# Mutating a nanobody against an Acinetobacter DUF2218 protein

The chemical problem at this site is that aromatic and aliphatic side chains sit right beside charges and histidines, mostly on helices. A binder has to cover the greasy parts without leaving buried polar groups unpaired. The target is a DUF2218 domain-containing protein from Acinetobacter, possibly just one domain of it, and the binder is a 119-residue nanobody.

Target sequence: MMNSSAHIQTTQASRIAKRLLNHWKHKFDVVDNATLYQIMMPTATILLMPQTDELVVKIQVKDAATDLSYLEQVVLDHLSRMAQTELSAVWQHH

Starting nanobody: QVKLQESGGGLVQPGESLTLSCAVSVRISRPVRSGWYRQAPGKQREMVASIDMLDDTDYLDSVKGRFTVSRDNTKNTVKLQMNSLKPEDTAIYYCNAYLSVSGVFGDYWGQGTQVTVSS

Structure prediction before any mutation:
Amino acid sequence: MMNSSAHIQTTQASRIAKRLLNHWKHKFDVVDNATLYQIMMPTATILLMPQTDELVVKIQVKDAATDLSYLEQVVLDHLSRMAQTELSAVWQHH
Amino acid sequence: QVKLQESGGGLVQPGESLTLSCAVSVRISRPVRSGWYRQAPGKQREMVASIDMLDDTDYLDSVKGRFTVSRDNTKNTVKLQMNSLKPEDTAIYYCNAYLSVSGVFGDYWGQGTQVTVSS
Repeated sequence: MMNSSAHIQTTQASRIAKRLLNHWKHKFDVVDNATLYQIMMPTATILLMPQTDELVVKIQVKDAATDLSYLEQVVLDHLSRMAQTELSAVWQHH
Repeated sequence: QVKLQESGGGLVQPGESLTLSCAVSVRISRPVRSGWYRQAPGKQREMVASIDMLDDTDYLDSVKGRFTVSRDNTKNTVKLQMNSLKPEDTAIYYCNAYLSVSGVFGDYWGQGTQVTVSS
């Protein structure tokens, strides 16, 4: 199982995470725990962990055929839209 | 070499419909996101509609309910169905795709197709 994580600098981490969860809950199963948001996609689980000055994002791949780098970009692009500003991420693979 | 080619533009009357199509020439079958931008004379280019690899869509507020973006991965095409066209929709429409070439992600653009809605 391959995982990816990033620390995205923002003071609006909870707002951004909640907005993304609400956006995707119409398409995917979600778990809304105020300190941990989960979005369950067929090929991966997205974890959003808001902190005071950052949003911690983890991607847990379920299927080795999943293109992790493309999924990272999709997640970052959506977070940027929720934040209404371009966000930056350096993804670390585990 | 990535090439995007738009088609389907033209001159129409208010209330009519057009379908724009964009063909992507490379064998990359699934951009991270693709979609349509437009630019009217004297204005900045603006996003009209986008669709990502998860089929998640986004639209400019003024076109919601009138325009529909869709993707056909077997033909490497992205389409924009434009219904109930208005004179303010007059612009050059550009196809856009965000994808990786040799491990580097970037935006790619077509040359544009003119849509004119007569007043």

Numbering is sequential along each chain, not an antibody scheme. All structures and mutation effects here come from computational prediction, not measurement.

In the starting model, the nanobody's CDR1 puts Val32 against target Tyr70, Gln73 and Val74, while Arg33 salt-bridges target Asp77. CDR2 reaches the target's His23, Trp24, Lys27 and His78, and CDR3 lies by its Tyr70 and Gln73. Each variant is built on, and compared with, the best design so far: the incumbent.

## Val32Ile and Met53Arg

Following Val32Ile and Met53Arg, predicted binding to the target is reduced. Both original residues rest on target Tyr70 and Val74, and the variant has no reliable pose. Extra bulk or a charge could disturb that largely nonpolar patch, but I can't separate the two. The starting design stays.

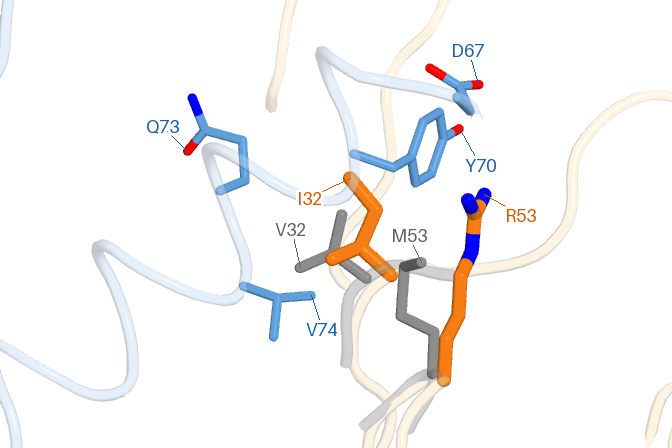
Val32Ile and Met53Arg laid onto the earlier pose near target Tyr70, Gln73 and Val74, with old side chains gray, new ones orange and target residues blue. In every panel, a dashed line is a polar contact in that particular model; only those that persist from model to model count as bonds in the text.

## Pro31Ala, Arg33Val and Met53Arg

Following Pro31Ala, Arg33Val and Met53Arg, the modelled complex shows impaired binding. Pro31 only grazes target Tyr70, but valine cannot replace Arg33's salt bridge to target Asp77, and position 53 again becomes charged. No placement is convincing, so these are only suspects. Nothing is kept.

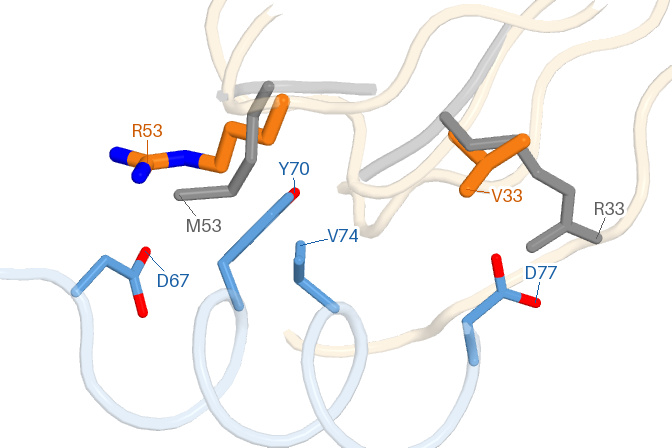
Met53Arg and Arg33Val laid onto the earlier pose near target Tyr70, Val74 and Asp77.

## Phe105Tyr

Here's my read on Phe105Tyr: probably a loss in predicted affinity. The CDR3 phenylalanine lies against target Ser69, Tyr70 and Gln73. Adding a single hydroxyl leaves the pose uncertain, and the contacts don't say why. The incumbent stands.

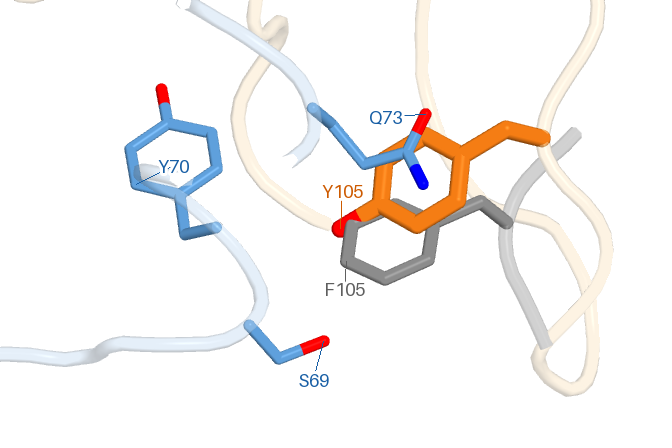
Phe105Tyr beside target Ser69, Tyr70 and Gln73.

## Arg33His, Asp55Gly and Asp56Asn

Following Arg33His, Asp55Gly and Asp56Asn, computed binding drops. Asp55 barely reaches target Lys27, whereas Asp56 hydrogen-bonds to target His23, Trp24 and His78. Histidine is shorter than arginine and mostly neutral, so it may not sustain the bridge to target Asp77. With no trustworthy pose, blame stays shared, and the variant is dropped.

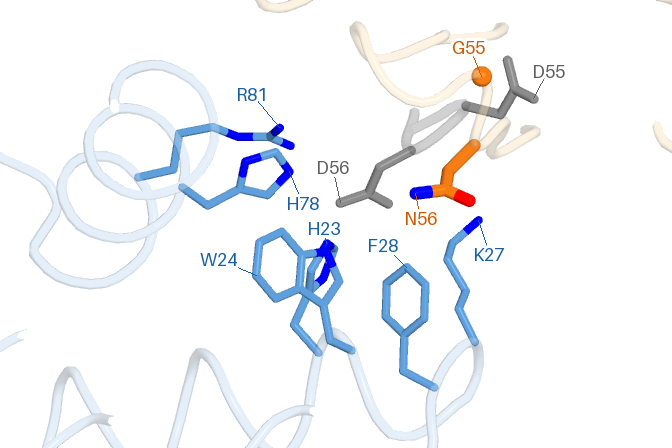
Asp56Asn and Asp55Gly near target His23, Trp24, Lys27 and His78.

## Leu54Phe, Asp56Val and Phe105Tyr

Following Leu54Phe, Asp56Val and Phe105Tyr, the complex shows greatly improved binding in the prediction. Leu54 touches target Met41 and Val74, with a backbone hydrogen bond to Lys27; Phe54 instead nestles against the target's Trp24, Phe28 and Met41. Val56 trades the aspartate's hydrogen bonds for packing on target His23, Trp24 and Lys27, while the nanobody's Asp52 picks up a hydrogen bond to His23.

Tyr105 retains only target Gln73, and the nanobody's Ser100 lets go of Tyr70. My inference is that better nonpolar coverage around target Trp24 outweighs those losses, since Phe105Tyr was unfavorable alone. No single mutation is isolated as the cause, and all three enter the new incumbent.

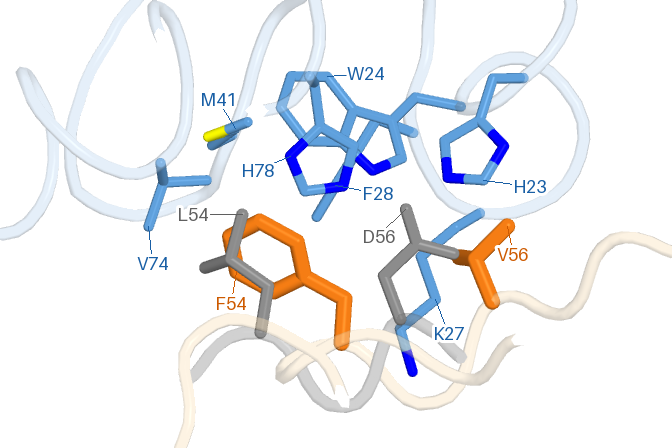
Leu54Phe and Asp56Val among target His23, Trp24, Lys27, Phe28 and Met41.

## Pro31Val and Asp52Ser

Here's my read on Pro31Val and Asp52Ser: probably a large loss in predicted affinity. Asp52 hydrogen-bonds to target His23, Trp24 and His78, while Ser52 makes no lasting contact. The nanobody adopts a different pose, with position 31 brushing target Pro42 instead of Tyr70. Losing the carboxylate is the likelier cause, though it isn't isolated. Neither mutation stays.

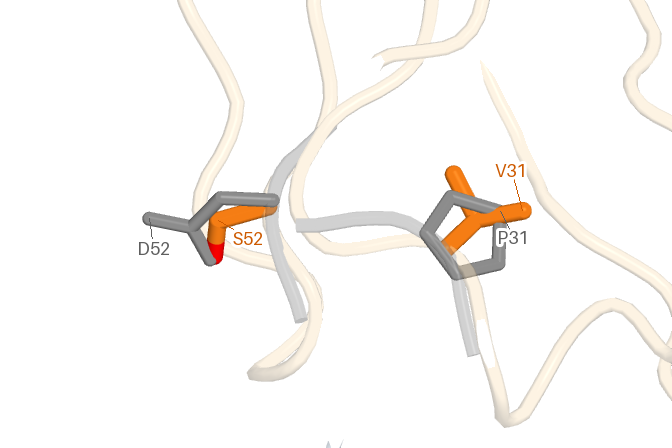
Asp52Ser and Pro31Val with the old binder laid onto the new pose, where no target residue is near enough to draw.

## Val56Leu and Asp58Asn

Following Val56Leu and Asp58Asn, predicted binding falls sharply. Val56 fits against target His23, Trp24 and Lys27, while Asp58 only skims His23. The variant cannot be placed with confidence. Leucine may be too long for this spot, although the lost charge could matter too. The incumbent remains.

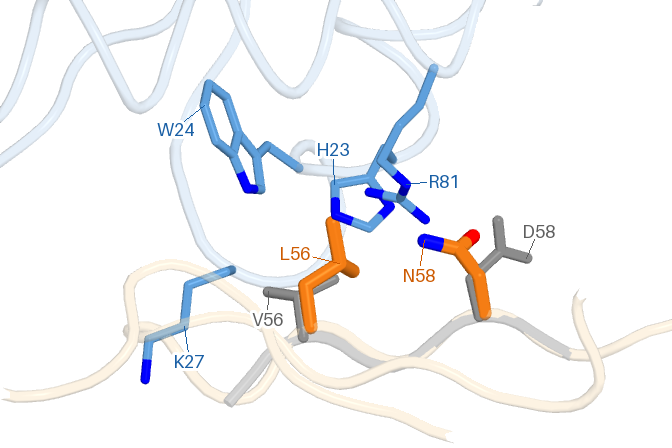
Val56Leu and Asp58Asn laid onto the earlier pose near target His23, Trp24, Lys27 and Arg81.

## Pro31Trp, Met53Lys and Tyr105Leu

Following Pro31Trp, Met53Lys and Tyr105Leu, the modelled complex shows severely impaired binding. A bulky indole replaces a marginal contact with target Tyr70, a charge replaces the methionine on Tyr70 and Val74, and the ring against Gln73 disappears. Any of these could explain the lack of a settled pose, and none is kept.

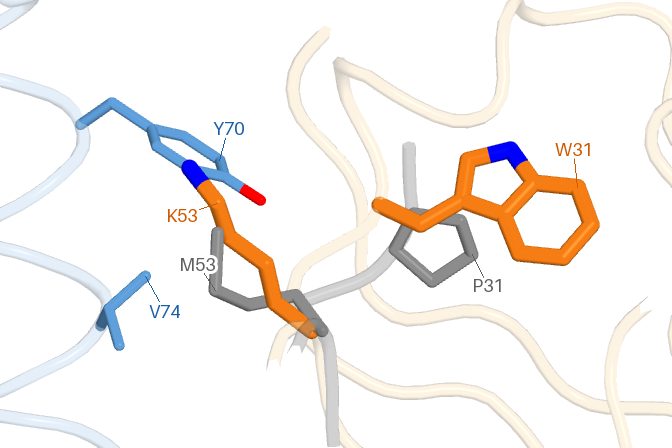
Met53Lys and Pro31Trp beside target Tyr70 and Val74.

## Asp52Thr and Phe54Met

Here's my read on Asp52Thr and Phe54Met: probably a major loss in computed affinity. No dependable pose emerges. A threonine hydroxyl is unlikely to reproduce Asp52's bonds to target His23, Trp24 and His78, and flexible methionine lacks the flat face Phe54 offers target Trp24 and Phe28. Both are discarded.

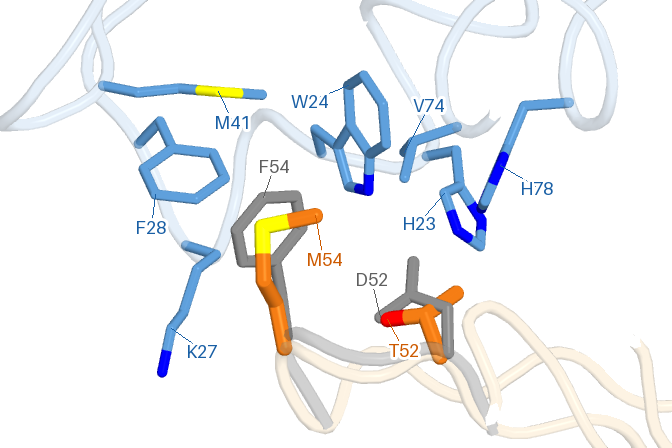
Phe54Met and Asp52Thr laid onto the earlier pose near target His23, Trp24, Phe28, Met41 and His78.

## Ser50Thr and Tyr105His

Following Ser50Thr and Tyr105His, predicted binding is weaker. His105 packs on target Gln73 as tyrosine does, and position 50 loses only a faint touch on target Arg81. The nanobody's Arg33 stops packing on target Asp77, yet its Arg30 and Asp58 gain salt bridges to target Asp67 and Arg81, respectively. These contacts don't readily explain the decline. The incumbent holds.

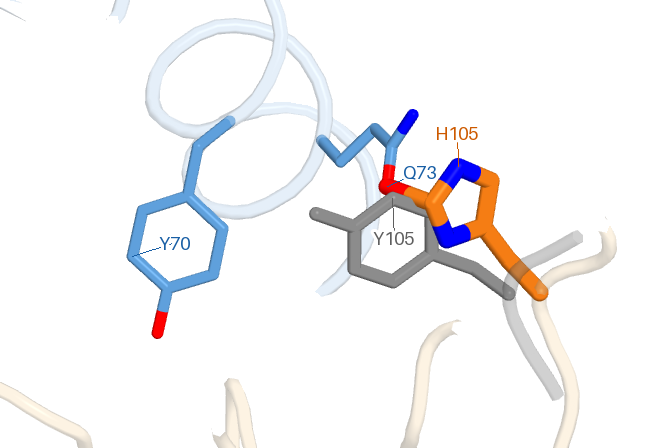
Tyr105His beside target Tyr70 and Gln73.

## Ser34Thr, Val56Asp and Tyr105Arg

Following Ser34Thr, Val56Asp and Tyr105Arg, the complex shows much poorer binding in the model, with no secure pose. Ser34 has no steady target contact to lose. The other mutations put charges where Val56 covers target His23, Trp24 and Lys27 and where Tyr105 meets Gln73, plausibly making those surfaces costlier to bury. The set is rejected.

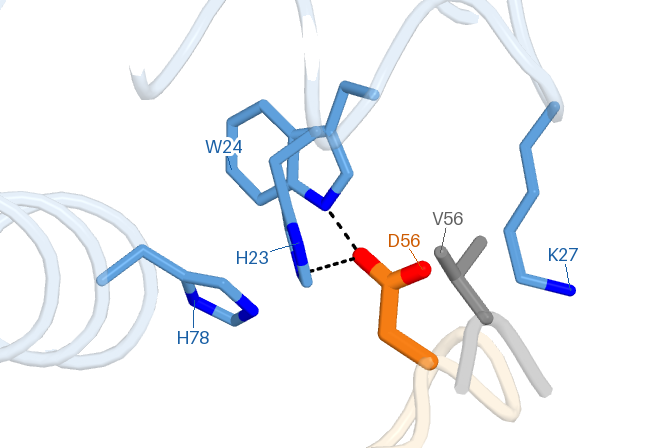
Val56Asp near target His23, Trp24, Lys27 and His78.

## Ser50Asn, Asp52Gly and Val56Pro

Here's my read on Ser50Asn, Asp52Gly and Val56Pro: probably a steep loss in predicted affinity. Ser50 hardly touches target Arg81, but glycine removes the side chain bonding to target His23, Trp24 and His78. Proline might also distort CDR2 where valine meets Trp24. The pose is too uncertain to check, and the incumbent is unchanged.

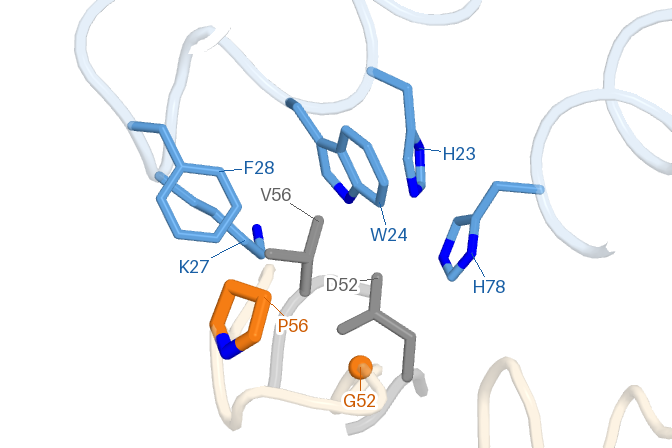
Val56Pro and Asp52Gly near target His23, Trp24, Lys27 and His78.

## Met53Pro

Following Met53Pro, predicted binding is enhanced. Proline packs on target Tyr70 and Val74 just as methionine does. The nanobody's Val32 regains contact with target Gln73, while its Arg33 loses packing on Asp77. Since the partners at 53 are unchanged, I suspect the compact ring fits more neatly or steadies CDR2. This becomes the incumbent.

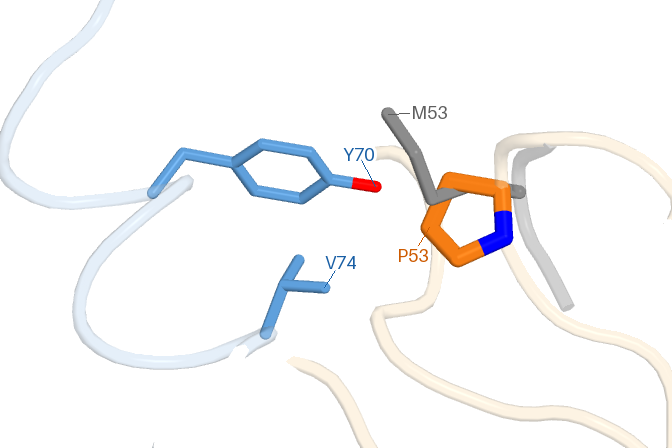
Met53Pro against target Tyr70 and Val74.

## Pro31Ser and Ser34Thr

Following Pro31Ser and Ser34Thr, the modelled complex shows improved binding. By now Pro31 makes a backbone hydrogen bond to target Tyr70, which serine preserves. Neither residue at 34 steadily touches the target. The nanobody's Tyr98 gains a hydrogen bond to target Gln73, suggesting an indirect adjustment of the loops that I can't assign to either mutation. Both carry forward.

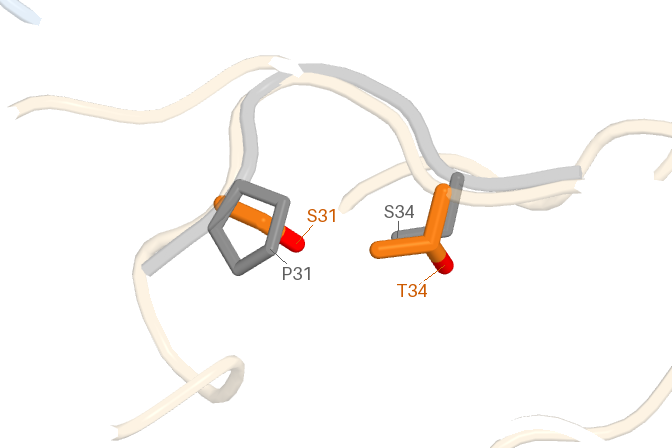
Pro31Ser and Ser34Thr, with no target residue close enough to draw.

## Pro53Leu

Here's my read on Pro53Leu: probably a large loss in modelled affinity. The pose shifts, and position 53 leaves target Tyr70 and Val74 for Phe28 and Pro42. The nanobody's Arg30 and Val32 come off Tyr70, and Arg30 loses its bridge to target Asp67. Leucine is hydrophobic too, so shape or backbone restraint appears to matter here. Proline stays.

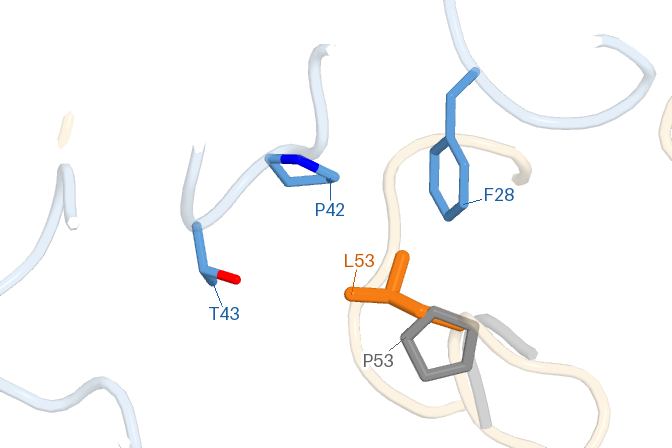
Pro53Leu near target Phe28, Pro42 and Thr43, with the old binder laid onto the new pose.

## Arg33Glu and Pro53Ile

Following Arg33Glu and Pro53Ile, computed binding is greatly reduced, and no clear pose remains. Arg33 bridges target Asp77 while lying against the like-charged Arg81. Glutamate might suit Arg81 but should repel Asp77. Isoleucine also replaces the ring on target Tyr70 and Val74, so the charge reversal isn't isolated. Neither is retained.

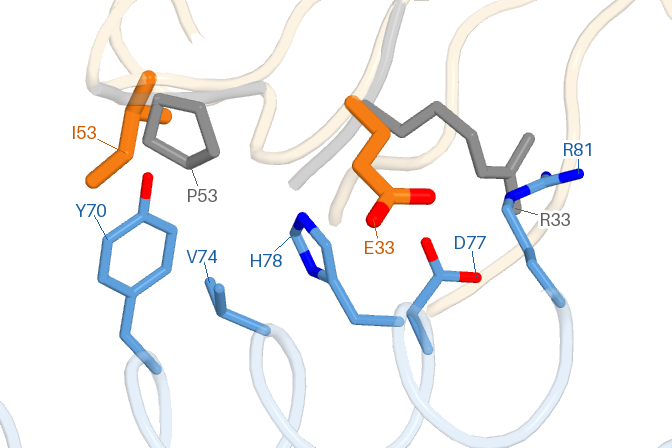
Arg33Glu and Pro53Ile laid onto the earlier pose near target Tyr70, Val74, Asp77 and Arg81.

## Phe54Leu and Val56Asp

Following Phe54Leu and Val56Asp, the predicted complex shows badly impaired binding. Leu54 keeps the backbone hydrogen bond to target Lys27 and contact with Phe28, but loses packing on Trp24, Lys27 and Met41. Asp56 recovers hydrogen bonds to target His23, Trp24 and His78, while the nanobody's Asp52 loses its own to His23 and Trp24, and its Pro53 leaves target Val74.

The two aspartates seem to compete for the same partners. This double reversion supports Phe54 and Val56 as a pair, and both stay.

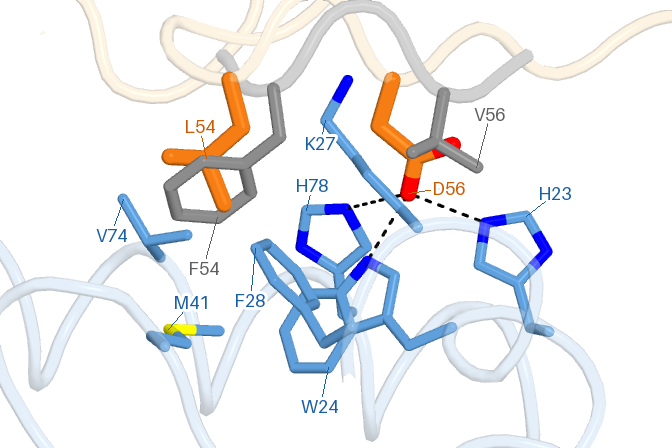
Phe54Leu and Val56Asp among target His23, Trp24, Lys27, Phe28, Met41 and His78.

## Ser29Gly, Arg30Lys and Arg33Lys

Here's my read on Ser29Gly, Arg30Lys and Arg33Lys: probably a heavy loss in predicted affinity. Ser29 just brushes target Tyr70, whereas Arg30 bridges Asp67 and packs on Tyr70, and Arg33 bridges Asp77. Lysine preserves the charge but lacks the flat guanidinium, and glycine may loosen CDR1. Without a credible pose I can't choose between them. The incumbent stays.

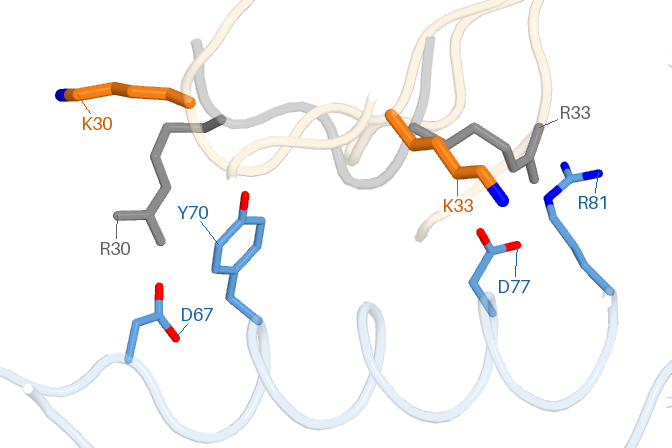
Arg30Lys and Arg33Lys laid onto the earlier pose near target Asp67, Tyr70, Asp77 and Arg81.

## The overall best design

The best design carries Pro31Ser, Ser34Thr, Met53Pro, Leu54Phe, Asp56Val and Phe105Tyr. It has a confidently modelled interface and is predicted to bind far better than the start.

Final nanobody: QVKLQESGGGLVQPGESLTLSCAVSVRISRSVRTGWYRQAPGKQREMVASIDPFDVTDYLDSVKGRFTVSRDNTKNTVKLQMNSLKPEDTAIYYCNAYLSVSGVYGDYWGQGTQVTVSS

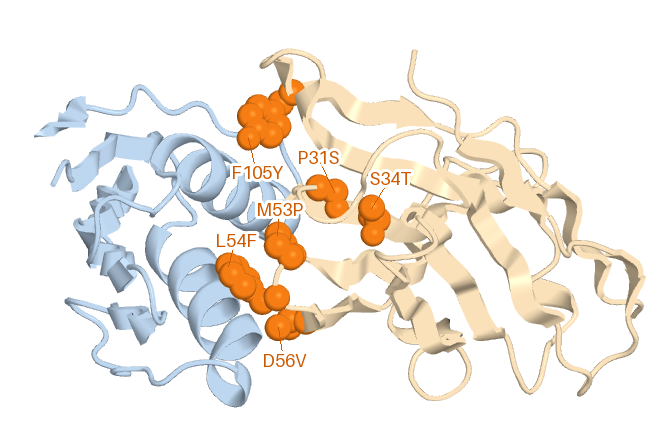
The whole final complex, target pale blue and nanobody pale orange, with side chains that differ from the start as orange spheres.

## What this target wants

In CDR2, the predictions favor an aromatic at 54 against target Trp24, Phe28 and Met41, paired with a small nonpolar residue at 56. They favor aspartate at 52 to hydrogen-bond target His23, Trp24 and His78, and proline at 53 over target Tyr70 and Val74.

In CDR1, they favor Val32 on that same patch, with arginines at 30 and 33 facing target Asp67 and Asp77. Ser31 and Thr34 help as a pair, apparently indirectly. In CDR3, Tyr98 and Tyr105 meet target Gln73, though tyrosine at 105 is not shown to help by itself.

The predictions argue against leucine at 53. On weaker evidence, from combined mutations, avoid a positive charge at 53, a second carboxylate at 56, or replacing Asp52 or the CDR1 arginines, even with similar residues.